# Questions for the ThiS Surface: Antibody Substitutions, One Design at a Time

What does an antibody find when it settles on ThiS, the sulfur carrier protein, here from Verrucomicrobiales? The covered surface is a patchwork: greasy side chains and prolines lie beside two acids and a base. ThiS is best known for carrying the sulfur used to build the thiazole part of thiamine. Everything that follows, structures and outcomes alike, is computed at the modelled interface, not measured in a laboratory.

Target, ThiS: MQITLNGQPHELAATRSVEQLLQDVGLGGKPVVVELNLEAIFPRDFSTTQVNDGDRVEIVTLAAGG

Starting antibody, heavy and light variable domains: VH: EVQLVESGGVLVKPGGSLKLSCAASGFTFSDYEMSWVRQTPEKRLEWVATISQTGSKKYYTDDVKGRFTVSRDNARNNLFLQMSHLRSEDTGIYYCSRGFLGYLFEFWGRGTTLTVSS VL: DIQMTQSPTSLSVSVGETVTITCRISENVYLYLAWYQQKEGKSPQLLVYAASNLADGVPSRFSGSGSGTQYSLKINSLQSEDFGNYYCQHHYETPLTFGGGTKVEIK

Predicted structure:
């Protein structure tokens, strides 16, 4: 399946939770903002929110100054 | 410049209903989650409700579930809070706030005052 | 619900002093912690987000720190415009909750 991740095509082998996607891109455990299809996701909900084929995902790292 | 202007706060009797409005300008309204936060007479801050950018997700503090409904009109840049079954503990200043990076409250309006009293 | 306890409840300090406000939280919020300032007669303003990042336009005398269940806001060399109320708030899950506030006033 294919998604748009930060404006770029991104290939996924299977459906992922937002948390799994964050781990795949090396951002697990870091404070981030995730927007799925133009809507922000609470961090508590990362593990229960699924990313599907054709989804648009934006990830912004909050710890850039830390 | 970001502007948020709340209106509709008045004196209401317990059990009454009221709709608050927030007019937004100076930004692309539909790009942001929007929230209502209230401040009690004791100066405590209490989050009331949040609505996602498209309106598909709505979140409420437990105290207001079933009594308050948050909504938005992205075409007219308005945020609303429909309140019913009002109680004295709902008294306070109600602020409209624009979301920032994961449900933060970056910009706040001036507030509108709701008093619920016999 | 995540409960947030601020200490102290109030402070009486002089200009130039260093102030530390602490927020204790009932469970881990994983650095999703913000601080707000409210001056008399004004709306709250965001100071710090994600525990340690300063919001735009916030002077460098403000700093946030902490992890897990305990976070602090520090004001170095307090200025006359820094008097007011300070609130912590987590941004991890619903319901979003605030600390009870800390009043910082002139000695």
């Amino acid at each position: 399946m294919q998604i748009t991740l930060n404006g770029q095509p991104h290939e996924l082998a299977a459906t992922r939770s937002v948390e799994q996607l964050l781990q795949d891109v090396g951002l697990g455990g870091k404070p981030v903002v995730v927007e799925l299809n133009l809507e922000a996701i609470f961090p508590r909900d990362f593990s229960t929110t699924q990313v599907n084929d054709g989804d648009r995902v934006e990830i912004v790292t909050l710890a850039a100054g830390g | 410049e970001v502007q948020l202007v709340e209106s509709g706060g008045v004196l209401v009797k317990p059990g009454g209903s009221l709709k608050l409005s927030c007019a937004a300008s100076g930004f692309t309204f539909s790009d942001y989650e929007m929230s209502w936060v209230r401040q009690t007479p004791e100066k405590r801050l209490e989050w009331v409700a949040t609505i996602s950018q498209t309106g598909s997700k709505k979140y409420y503090t437990d105290d207001v579930k079933g009594r308050f409904t948050v909504s938005r009109d992205n075409a007219r840049n308005n945020l609303f809070l429909q309140m019913s079954h009002l109680r004295s503990e709902d008294t306070g200043i109600y602020y409209c706030s624009r979301g920032f990076l994961g449900y933060l409250f970056e910009f706040w309006g001036r507030g509108t005052t709701l008093t619920v009293s016999s | 619900d995540i409960q947030m306890t601020q200490s102290p409840t109030s402070l009486s300090v002089s200009v130039g002093e260093t102030v530390t406000i602490t927020c204790r939280i009932s469970e881990n919020v994983y650095l999703y912690l913000a601080w707000y300032q409210q001056k008399e007669g004004k709306s709250p303003q965001l100071l710090v987000y994600a525990a340690s990042n300063l919001a735009d336009g916030v002077p460098s005398r403000f700093s946030g720190s902490g992890s897990g269940t305990q976070y602090s806001l520090k004001i170095n060399s307090l200025q006359s415009e820094d008097f007011g109320n300070y609130y912590c708030q987590h941004h991890y899950e619903t319901p979003l909750t605030f600390g009870g506030g800390t009043k910082v006033e002139i000695k």

Numbering runs sequentially along each chain as shown, with H: for the antibody's heavy chain and L: for its light chain.

Where do the two meet? The heavy chain faces the target's Leu38, Glu39, Ala40 and Phe42. H:Ser52, H:Gln53, H:Thr54 and H:Ser56 hydrogen-bond in the Glu39 region, while H:Tyr59 and H:Tyr103 lie against Phe42. The light chain covers the target's Pro31, Pro43, Arg44 and Leu62. L:Tyr32 sits on both prolines, L:Glu27 and L:Glu93 pair with Arg44, and L:Thr94 and L:Leu96 meet Phe42.

## H:Y103F

H:Tyr103, in CDR-H3, rests on the target's Ala40 and Phe42 and hydrogen-bonds to the backbone of Ala40. What if it loses only its hydroxyl and becomes Phe?

The result is a predicted gain, and this becomes the best design so far. The hydrogen bond goes, but H:Phe103 now reaches the target's Ile41 as well as Ala40 and Phe42. The likely reason is that a purely nonpolar ring suits this greasy patch.

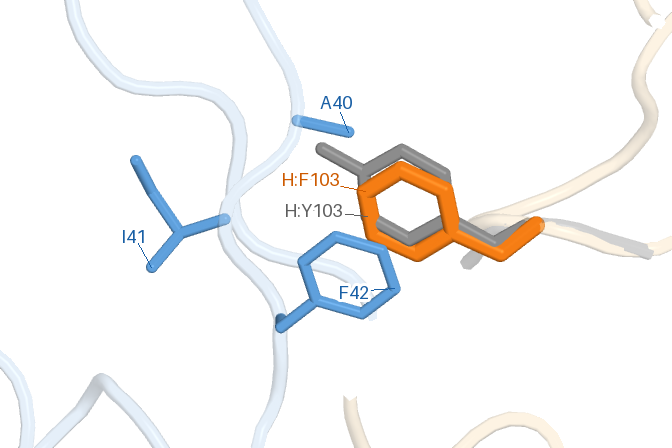
Close-up of H:Y103F with the target's Ala40, Ile41 and Phe42; the old side chain is gray, the new one orange and the target blue. Throughout, dashed lines are the polar contacts of just the one model drawn; a bond that most other predictions lack is treated as absent in the text.

## H:Q53N + L:E93K + L:T94Y

Can three loop positions change together? In CDR-H2, H:Gln53 becomes the shorter Asn; in CDR-L3, L:Glu93 becomes Lys and L:Thr94 becomes Tyr.

The modelled interface deteriorates badly, so the best design so far stays. Before, H:Gln53 hydrogen-bonds to the backbone of the target's Leu38, L:Glu93 forms a salt bridge with Arg44, and L:Thr94 touches Phe42. None of the replacements can be placed reliably. Lys facing the target's Arg44 sets positive against positive, a plausible part of the trouble, though the trio cannot be untangled.

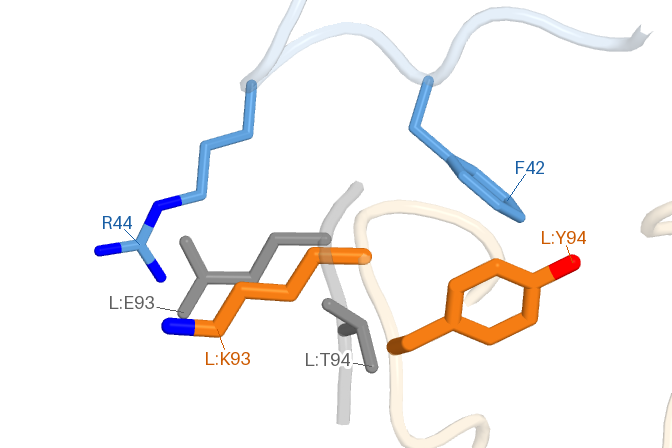
Close-up of L:E93K and L:T94Y with the target's Phe42 and Arg44.

## H:S56D + H:L101Y + L:Y32V

What if H:Ser56 in CDR-H2 becomes Asp, H:Leu101 in CDR-H3 becomes Tyr, and L:Tyr32 in CDR-L1 becomes Val?

This combination is predicted to destabilize the complex strongly, and the best design so far is unchanged. H:Ser56 had hydrogen-bonded to the target's Glu39, H:Leu101 had covered Val33 and Leu62, and L:Tyr32 had covered Pro31 and Pro43 while hydrogen-bonding to the backbone of Val32. The model is unsure where the new side chains go. One suspect is H:Asp56, an acid brought close to the target's acidic Glu39, but no single substitution can be blamed.

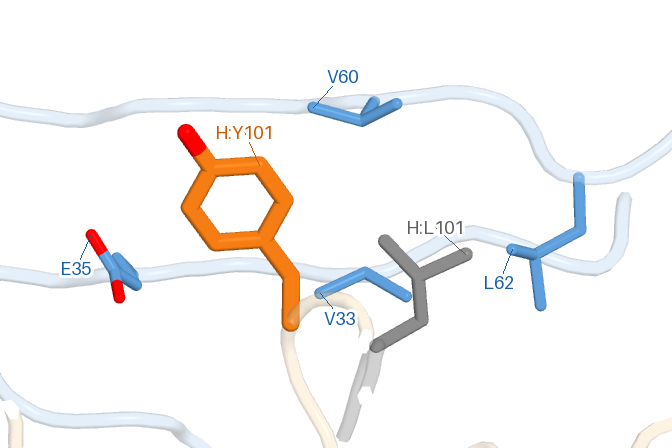
Close-up of H:L101Y with the target's Val33, Glu35, Val60 and Leu62.

## L:Y32R + L:Y92F + L:E93Y

Now the light chain alone: can L:Tyr32 in CDR-L1 become Arg while, in CDR-L3, L:Tyr92 becomes Phe and L:Glu93 becomes Tyr?

A large predicted loss follows, and the best design so far stands. L:Tyr32 had served the two prolines and the backbone of Val32; L:Tyr92 had lain on the target's Pro43 and Arg44, with a backbone-to-backbone hydrogen bond to Arg44; L:Glu93 had paired with that same Arg44. The new side chains have no dependable placement. Arg at position 32 gives up the aromatic ring that faced the prolines, which may matter, but the three effects remain mixed.

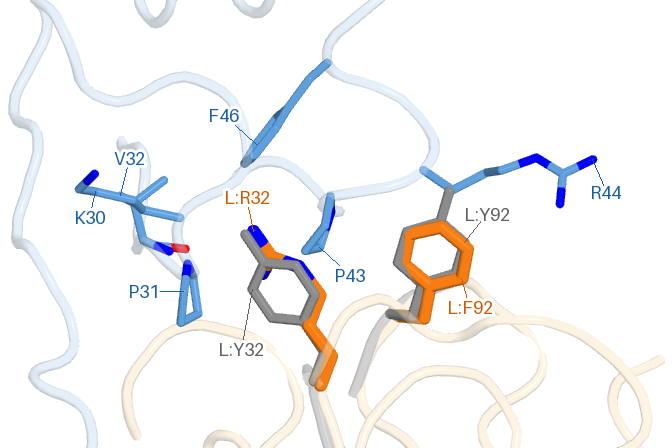
Close-up of L:Y32R and L:Y92F, the variant laid onto the earlier design's pose, with the target's Lys30, Pro31, Val32, Pro43, Arg44 and Phe46.

## L:Y32H + L:N53H

Suppose position 32 keeps an aromatic ring, but a smaller one: L:Tyr32 becomes His, and L:Asn53 in CDR-L2 becomes His too. Is a ring enough?

The pair is predicted to destabilize the complex by a wide margin, so neither substitution is kept. L:His32 still covers the target's Pro31 and Pro43, but the hydrogen bond to the backbone of Val32 disappears. L:Asn53 made only slight contact with Leu62, Ala63 and Ala64, and L:His53 keeps just a trace at Leu62. On the heavy chain, H:Thr54 loses its hydrogen bond to Glu39 and H:Phe103 leaves Ile41. The missing bond at position 32 may contribute, though L:N53H is not tested apart.

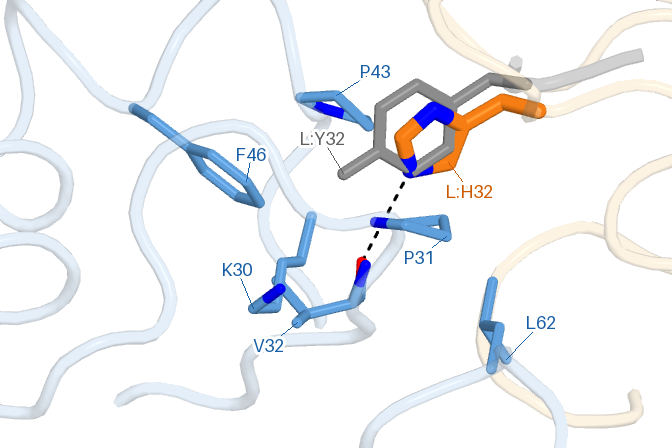
Close-up of L:Y32H with the target's Lys30, Pro31, Val32, Pro43, Phe46 and Leu62.

## L:L96H

L:Leu96, in CDR-L3, lies against the target's Phe42. What does His do in its place?

The modelled interface deteriorates sharply, and Leu stays in the best design so far. This time a single substitution is responsible. Yet L:His96 still touches Phe42, so the contacts alone do not explain so large a drop. A reasonable inference is that the more polar His is a poorer partner for a greasy ring than Leu.

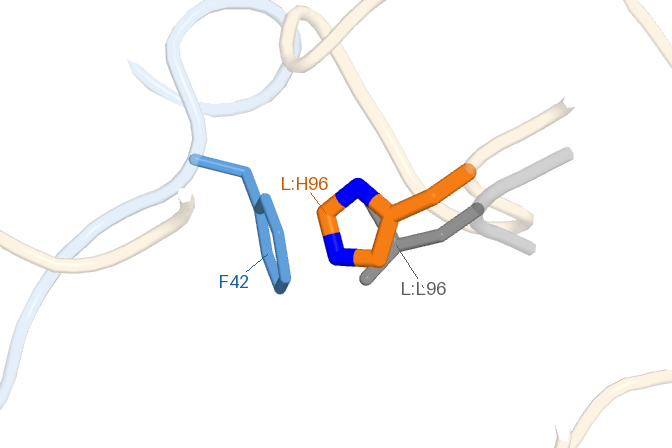
Close-up of L:L96H with the target's Phe42.

## H:E33G + H:F103Y + L:Y32R

What happens if H:Glu33 in CDR-H1 becomes Gly, H:Phe103 goes back to the original Tyr, and L:Tyr32 again becomes Arg?

The answer is a large predicted loss, and the best design so far keeps all three of its residues. H:Glu33 had only grazed the target's Ala40, whereas H:Phe103 covered Ala40, Ile41 and Phe42, and L:Tyr32 held the prolines and the backbone of Val32. The new side chains cannot be positioned with confidence. Losing the ring at L:32 is again a possible cause, but this trio does not isolate it.

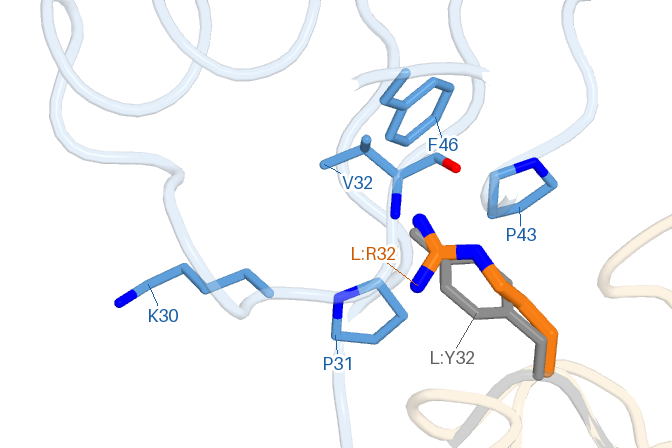
Close-up of L:Y32R, the variant laid onto the earlier design's pose, with the target's Lys30, Pro31, Val32, Pro43 and Phe46.

## H:F103N + L:S52R

Could H:Phe103 in CDR-H3 give way to a small polar Asn, while L:Ser52 in CDR-L2 becomes a long, charged Arg?

The complex is predicted to be strongly destabilized, and the best design so far holds. H:Asn103 keeps the target's Phe42 but loses Ala40 and Ile41. L:Ser52 had merely brushed Ala64, and L:Arg52 finds no lasting partner. H:Ser52 and H:Thr54 also lose their hydrogen bonds to Glu39, and L:Leu96 comes away from Phe42. Asn probably offers too little nonpolar surface here, although L:S52R may share the blame.

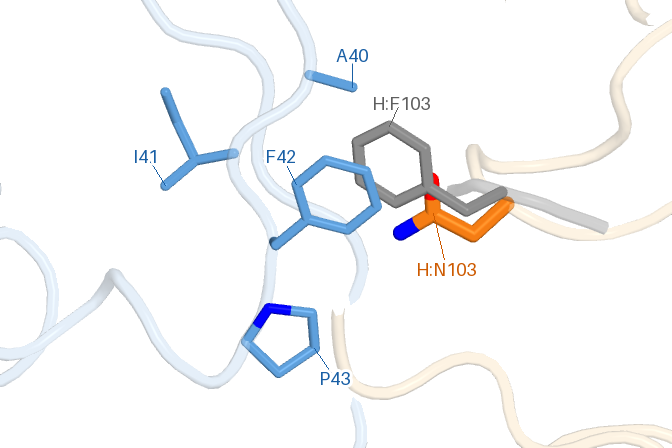
Close-up of H:F103N with the target's Ala40, Ile41, Phe42 and Pro43.

## L:L31G

L:Leu31, in CDR-L1, leans on the target's Pro31. What is that side chain worth if Gly removes it?

Almost nothing, as far as the prediction can tell: the outcome is level with the best design so far, which keeps Leu. The contact with Pro31 vanishes without a clear penalty. Perhaps this small nonpolar contact adds little.

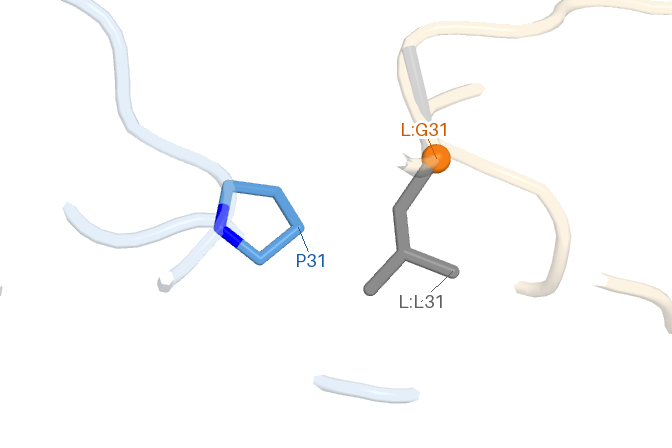
Close-up of L:L31G with the target's Pro31.

## L:T94F

L:Thr94, in CDR-L3, touches the target's Phe42. Would a full aromatic ring, Phe, do the job better?

The modelled interface becomes much worse, and Thr remains. L:Phe94 does touch Phe42, but H:Tyr59 loses its own contact with that residue. The larger side chain may be crowding its neighbour.

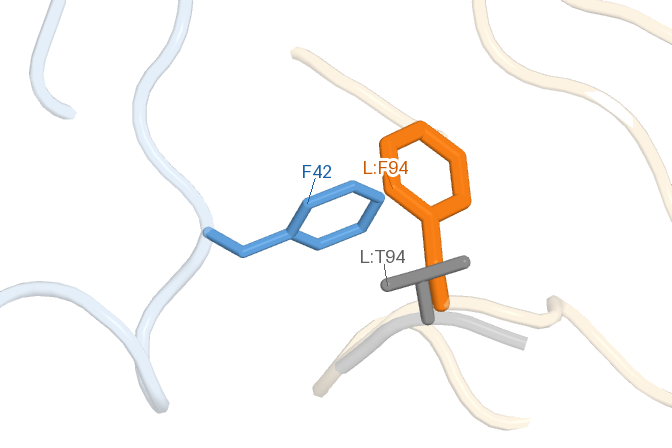
Close-up of L:T94F with the target's Phe42.

## L:T94N

What about Asn at the same position, polar and much closer to Thr in size?

Here the complex is predicted to be stabilized, and L:Asn94 enters the best design so far. It still touches the target's Phe42. H:Glu33 and H:Tyr59 both gain hydrogen bonds to the backbone of Ala40, though H:Glu33 also comes near the like-charged Glu35. Against that, H:Ser52 and H:Thr54 lose hydrogen bonds to Glu39, and H:Phe103 leaves Ile41. With changes in both directions, the contacts do not fully explain the gain; a compact side chain that leaves its neighbours room is a cautious reading.

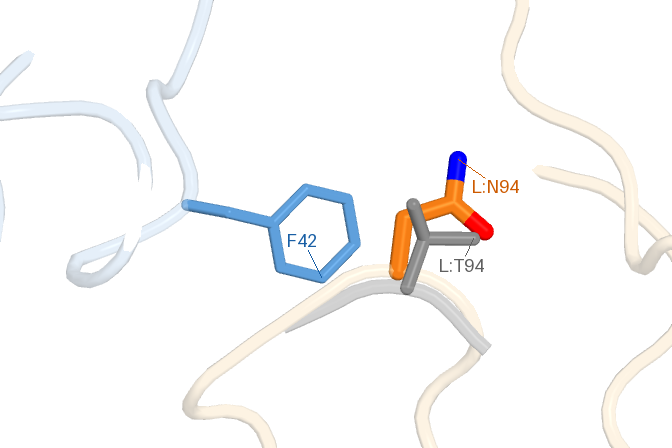
Close-up of L:T94N with the target's Phe42.

## H:Q53L

In the current model H:Gln53, in CDR-H2, hydrogen-bonds to the target's Glu35 and rests on Leu38. What if it becomes the nonpolar Leu?

No real change is predicted, so Gln stays in the best design so far. H:Leu53 keeps Leu38 but gives up Glu35, and H:Glu33 loses its hydrogen bond to the backbone of Ala40. Leu's greasy contact with Leu38 may offset the polar losses.

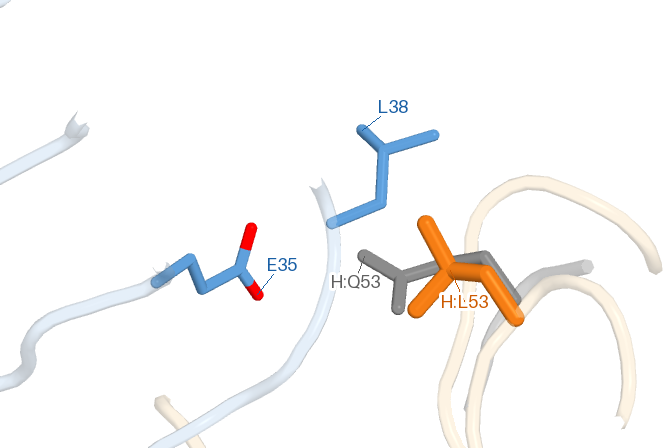
Close-up of H:Q53L with the target's Glu35 and Leu38.

## L:Y49P + L:E93A

Can the light chain spare two apparent contacts? L:Tyr49, a framework residue on the target's Leu62, becomes Pro; L:Glu93, in CDR-L3 and paired with Arg44, becomes Ala.

The pair brings a predicted gain, and both substitutions are carried forward. L:Pro49 has no stable contact with the target, and L:Ala93 touches Arg44 without the salt bridge. Meanwhile, L:Tyr32 adds Val32 and a hydrogen bond to the backbone of Lys30, and H:Tyr59 exchanges its bond to the Ala40 backbone for one to Glu39. H:Ser56 loses its bond to Glu39. L:Glu27 still pairs with Arg44, which may soften the loss of L:Glu93, but the pair does not show which substitution helps.

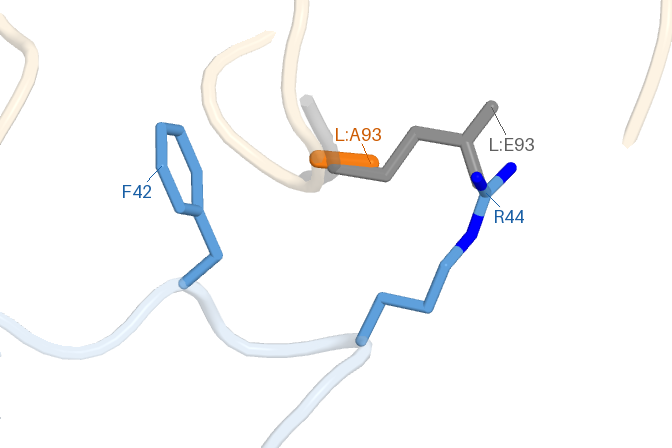
Close-up of L:E93A with the target's Phe42 and Arg44.

## H:S52L + H:Q53R + L:H91S

What if H:Ser52 and H:Gln53, neighbours in CDR-H2, become Leu and Arg, while L:His91 in CDR-L3 shrinks to Ser?

The modelled interface improves, and all three join the best design so far. H:Ser52 had scarcely met the target's Leu38; H:Leu52 lies against Glu39. H:Arg53 replaces a hydrogen bond to Glu35 with a salt bridge, and H:Lys57 gains one to Glu39. L:Ser91 keeps only a faint contact with Pro43. H:Tyr59 loses its bond to Glu39, and L:Tyr32 its bond to the Lys30 backbone. Positive charge facing the target's acids is a sensible explanation, but credit belongs to the trio.

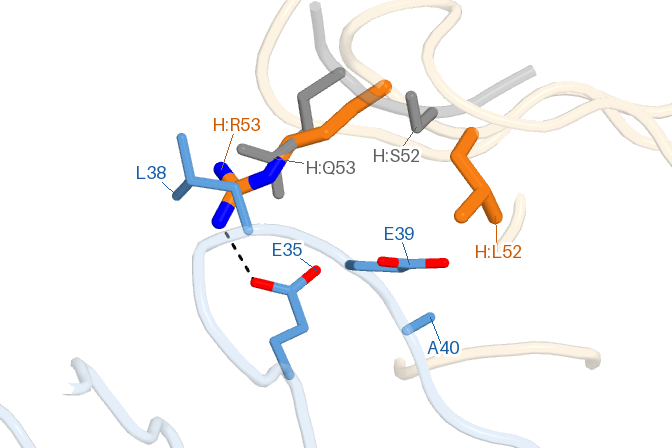
Close-up of H:Q53R and H:S52L with the target's Glu35, Leu38, Glu39 and Ala40.

## L:A93E

With the rest of the interface rearranged, should L:Ala93 in CDR-L3 return to the original Glu?

It makes no appreciable difference to the prediction, and Ala stays. L:Glu93 regains its salt bridge with the target's Arg44, but L:Glu27 loses its own. One acid seems simply to take over from the other.

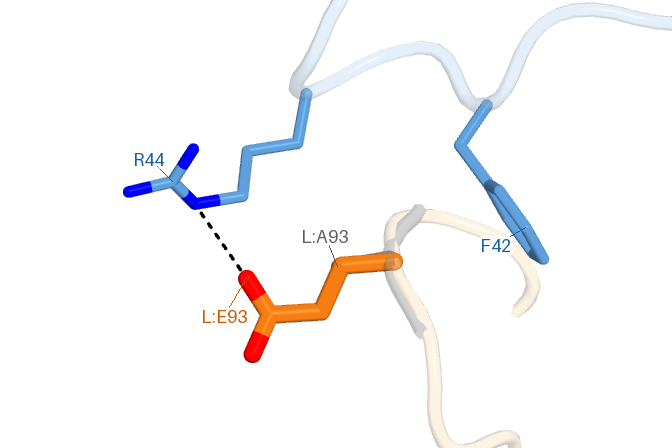
Close-up of L:A93E with the target's Phe42 and Arg44.

## H:R53W + H:F103V + L:S91L

Could more nonpolar side chains help? H:Arg53 in CDR-H2 becomes Trp, H:Phe103 in CDR-H3 becomes Val, and L:Ser91 in CDR-L3 becomes Leu.

A large predicted loss results, and none of the three is kept. H:Trp53 rests on the target's Leu38 but no longer pairs with Glu35. H:Val103 retains only Phe42, and L:Leu91 makes light contact with Phe42, Pro43 and Leu62. H:Phe100 gains Val33 and Val60, while H:Thr54, H:Tyr59 and H:Leu104 lose Leu38, Phe42 and Leu62 respectively. Giving up the charge pairing with Glu35 may hurt, but the shares cannot be separated.

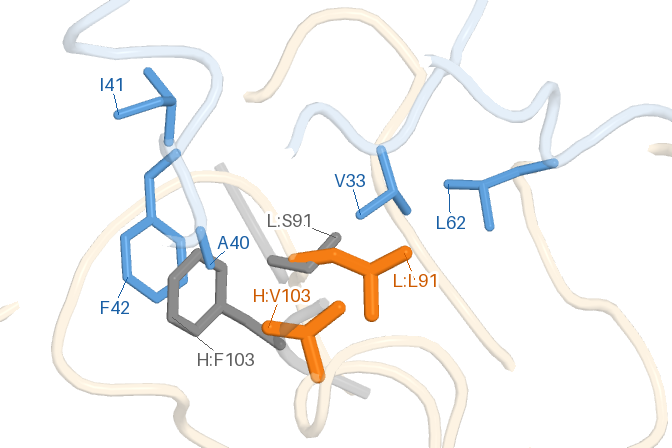
Close-up of H:F103V and L:S91L with the target's Val33, Ala40, Ile41, Phe42 and Leu62.

## The Design That Remains

Which design stands at the end? It is the one that gained H:S52L + H:Q53R + L:H91S, on top of H:Y103F, L:T94N and L:Y49P + L:E93A. Compared with the starting antibody, it shows a large predicted gain.

Final antibody, heavy and light variable domains: VH: EVQLVESGGVLVKPGGSLKLSCAASGFTFSDYEMSWVRQTPEKRLEWVATILRTGSKKYYTDDVKGRFTVSRDNARNNLFLQMSHLRSEDTGIYYCSRGFLGFLFEFWGRGTTLTVSS VL: DIQMTQSPTSLSVSVGETVTITCRISENVYLYLAWYQQKEGKSPQLLVPAASNLADGVPSRFSGSGSGTQYSLKINSLQSEDFGNYYCQHSYANPLTFGGGTKVEIK

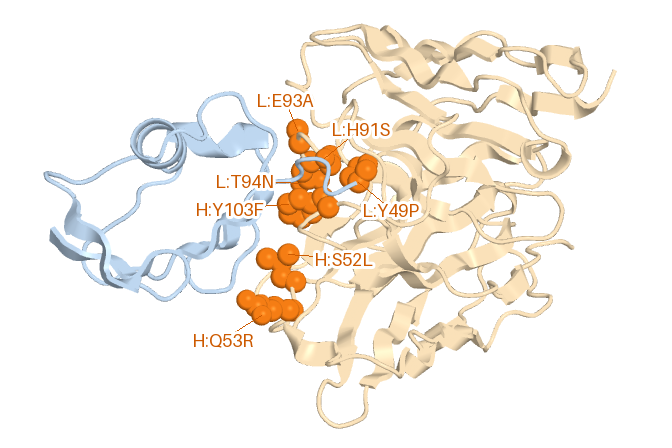
The whole final complex, with the target pale blue, the binder pale orange and the side chains that differ from the start shown as orange spheres.

## What This Target Wants from a Binder

So what do the predictions favor? At the target's Ala40, Ile41 and Phe42, they favor a nonpolar aromatic at H:103. Phe beats Tyr in a direct comparison, while Asn and Val appear only in losing combinations. Beside it, L:96 should stay Leu, since His alone is costly. L:94 calls for something compact: Asn improves on Thr, and Phe is much worse.

Near the target's Glu35 and Glu39, positive charge looks useful. H:Arg53 and H:Lys57 pair with these acids in the final model, though H:Arg53 arrived alongside H:Leu52 and L:Ser91. Leu at H:53 merely matches Gln.

Over the target's Pro31, Val32 and Pro43, Tyr at L:32 is the safest choice, combining a ring with a hydrogen bond. Val, Arg and His all fail there, but always in company. At Arg44, an acid at L:27 or L:93 can supply the pairing, and having Glu at both is not clearly better; Lys at L:93 is best avoided, with the caution that it was tried only in a trio. L:31 tolerates even Gly.

The broad lesson is to match the greasy patch with well-sized nonpolar groups, answer the acids with positive charge, and avoid crowding Phe42. More contact is not automatically better, and whether any of these antibodies truly binds remains unknown.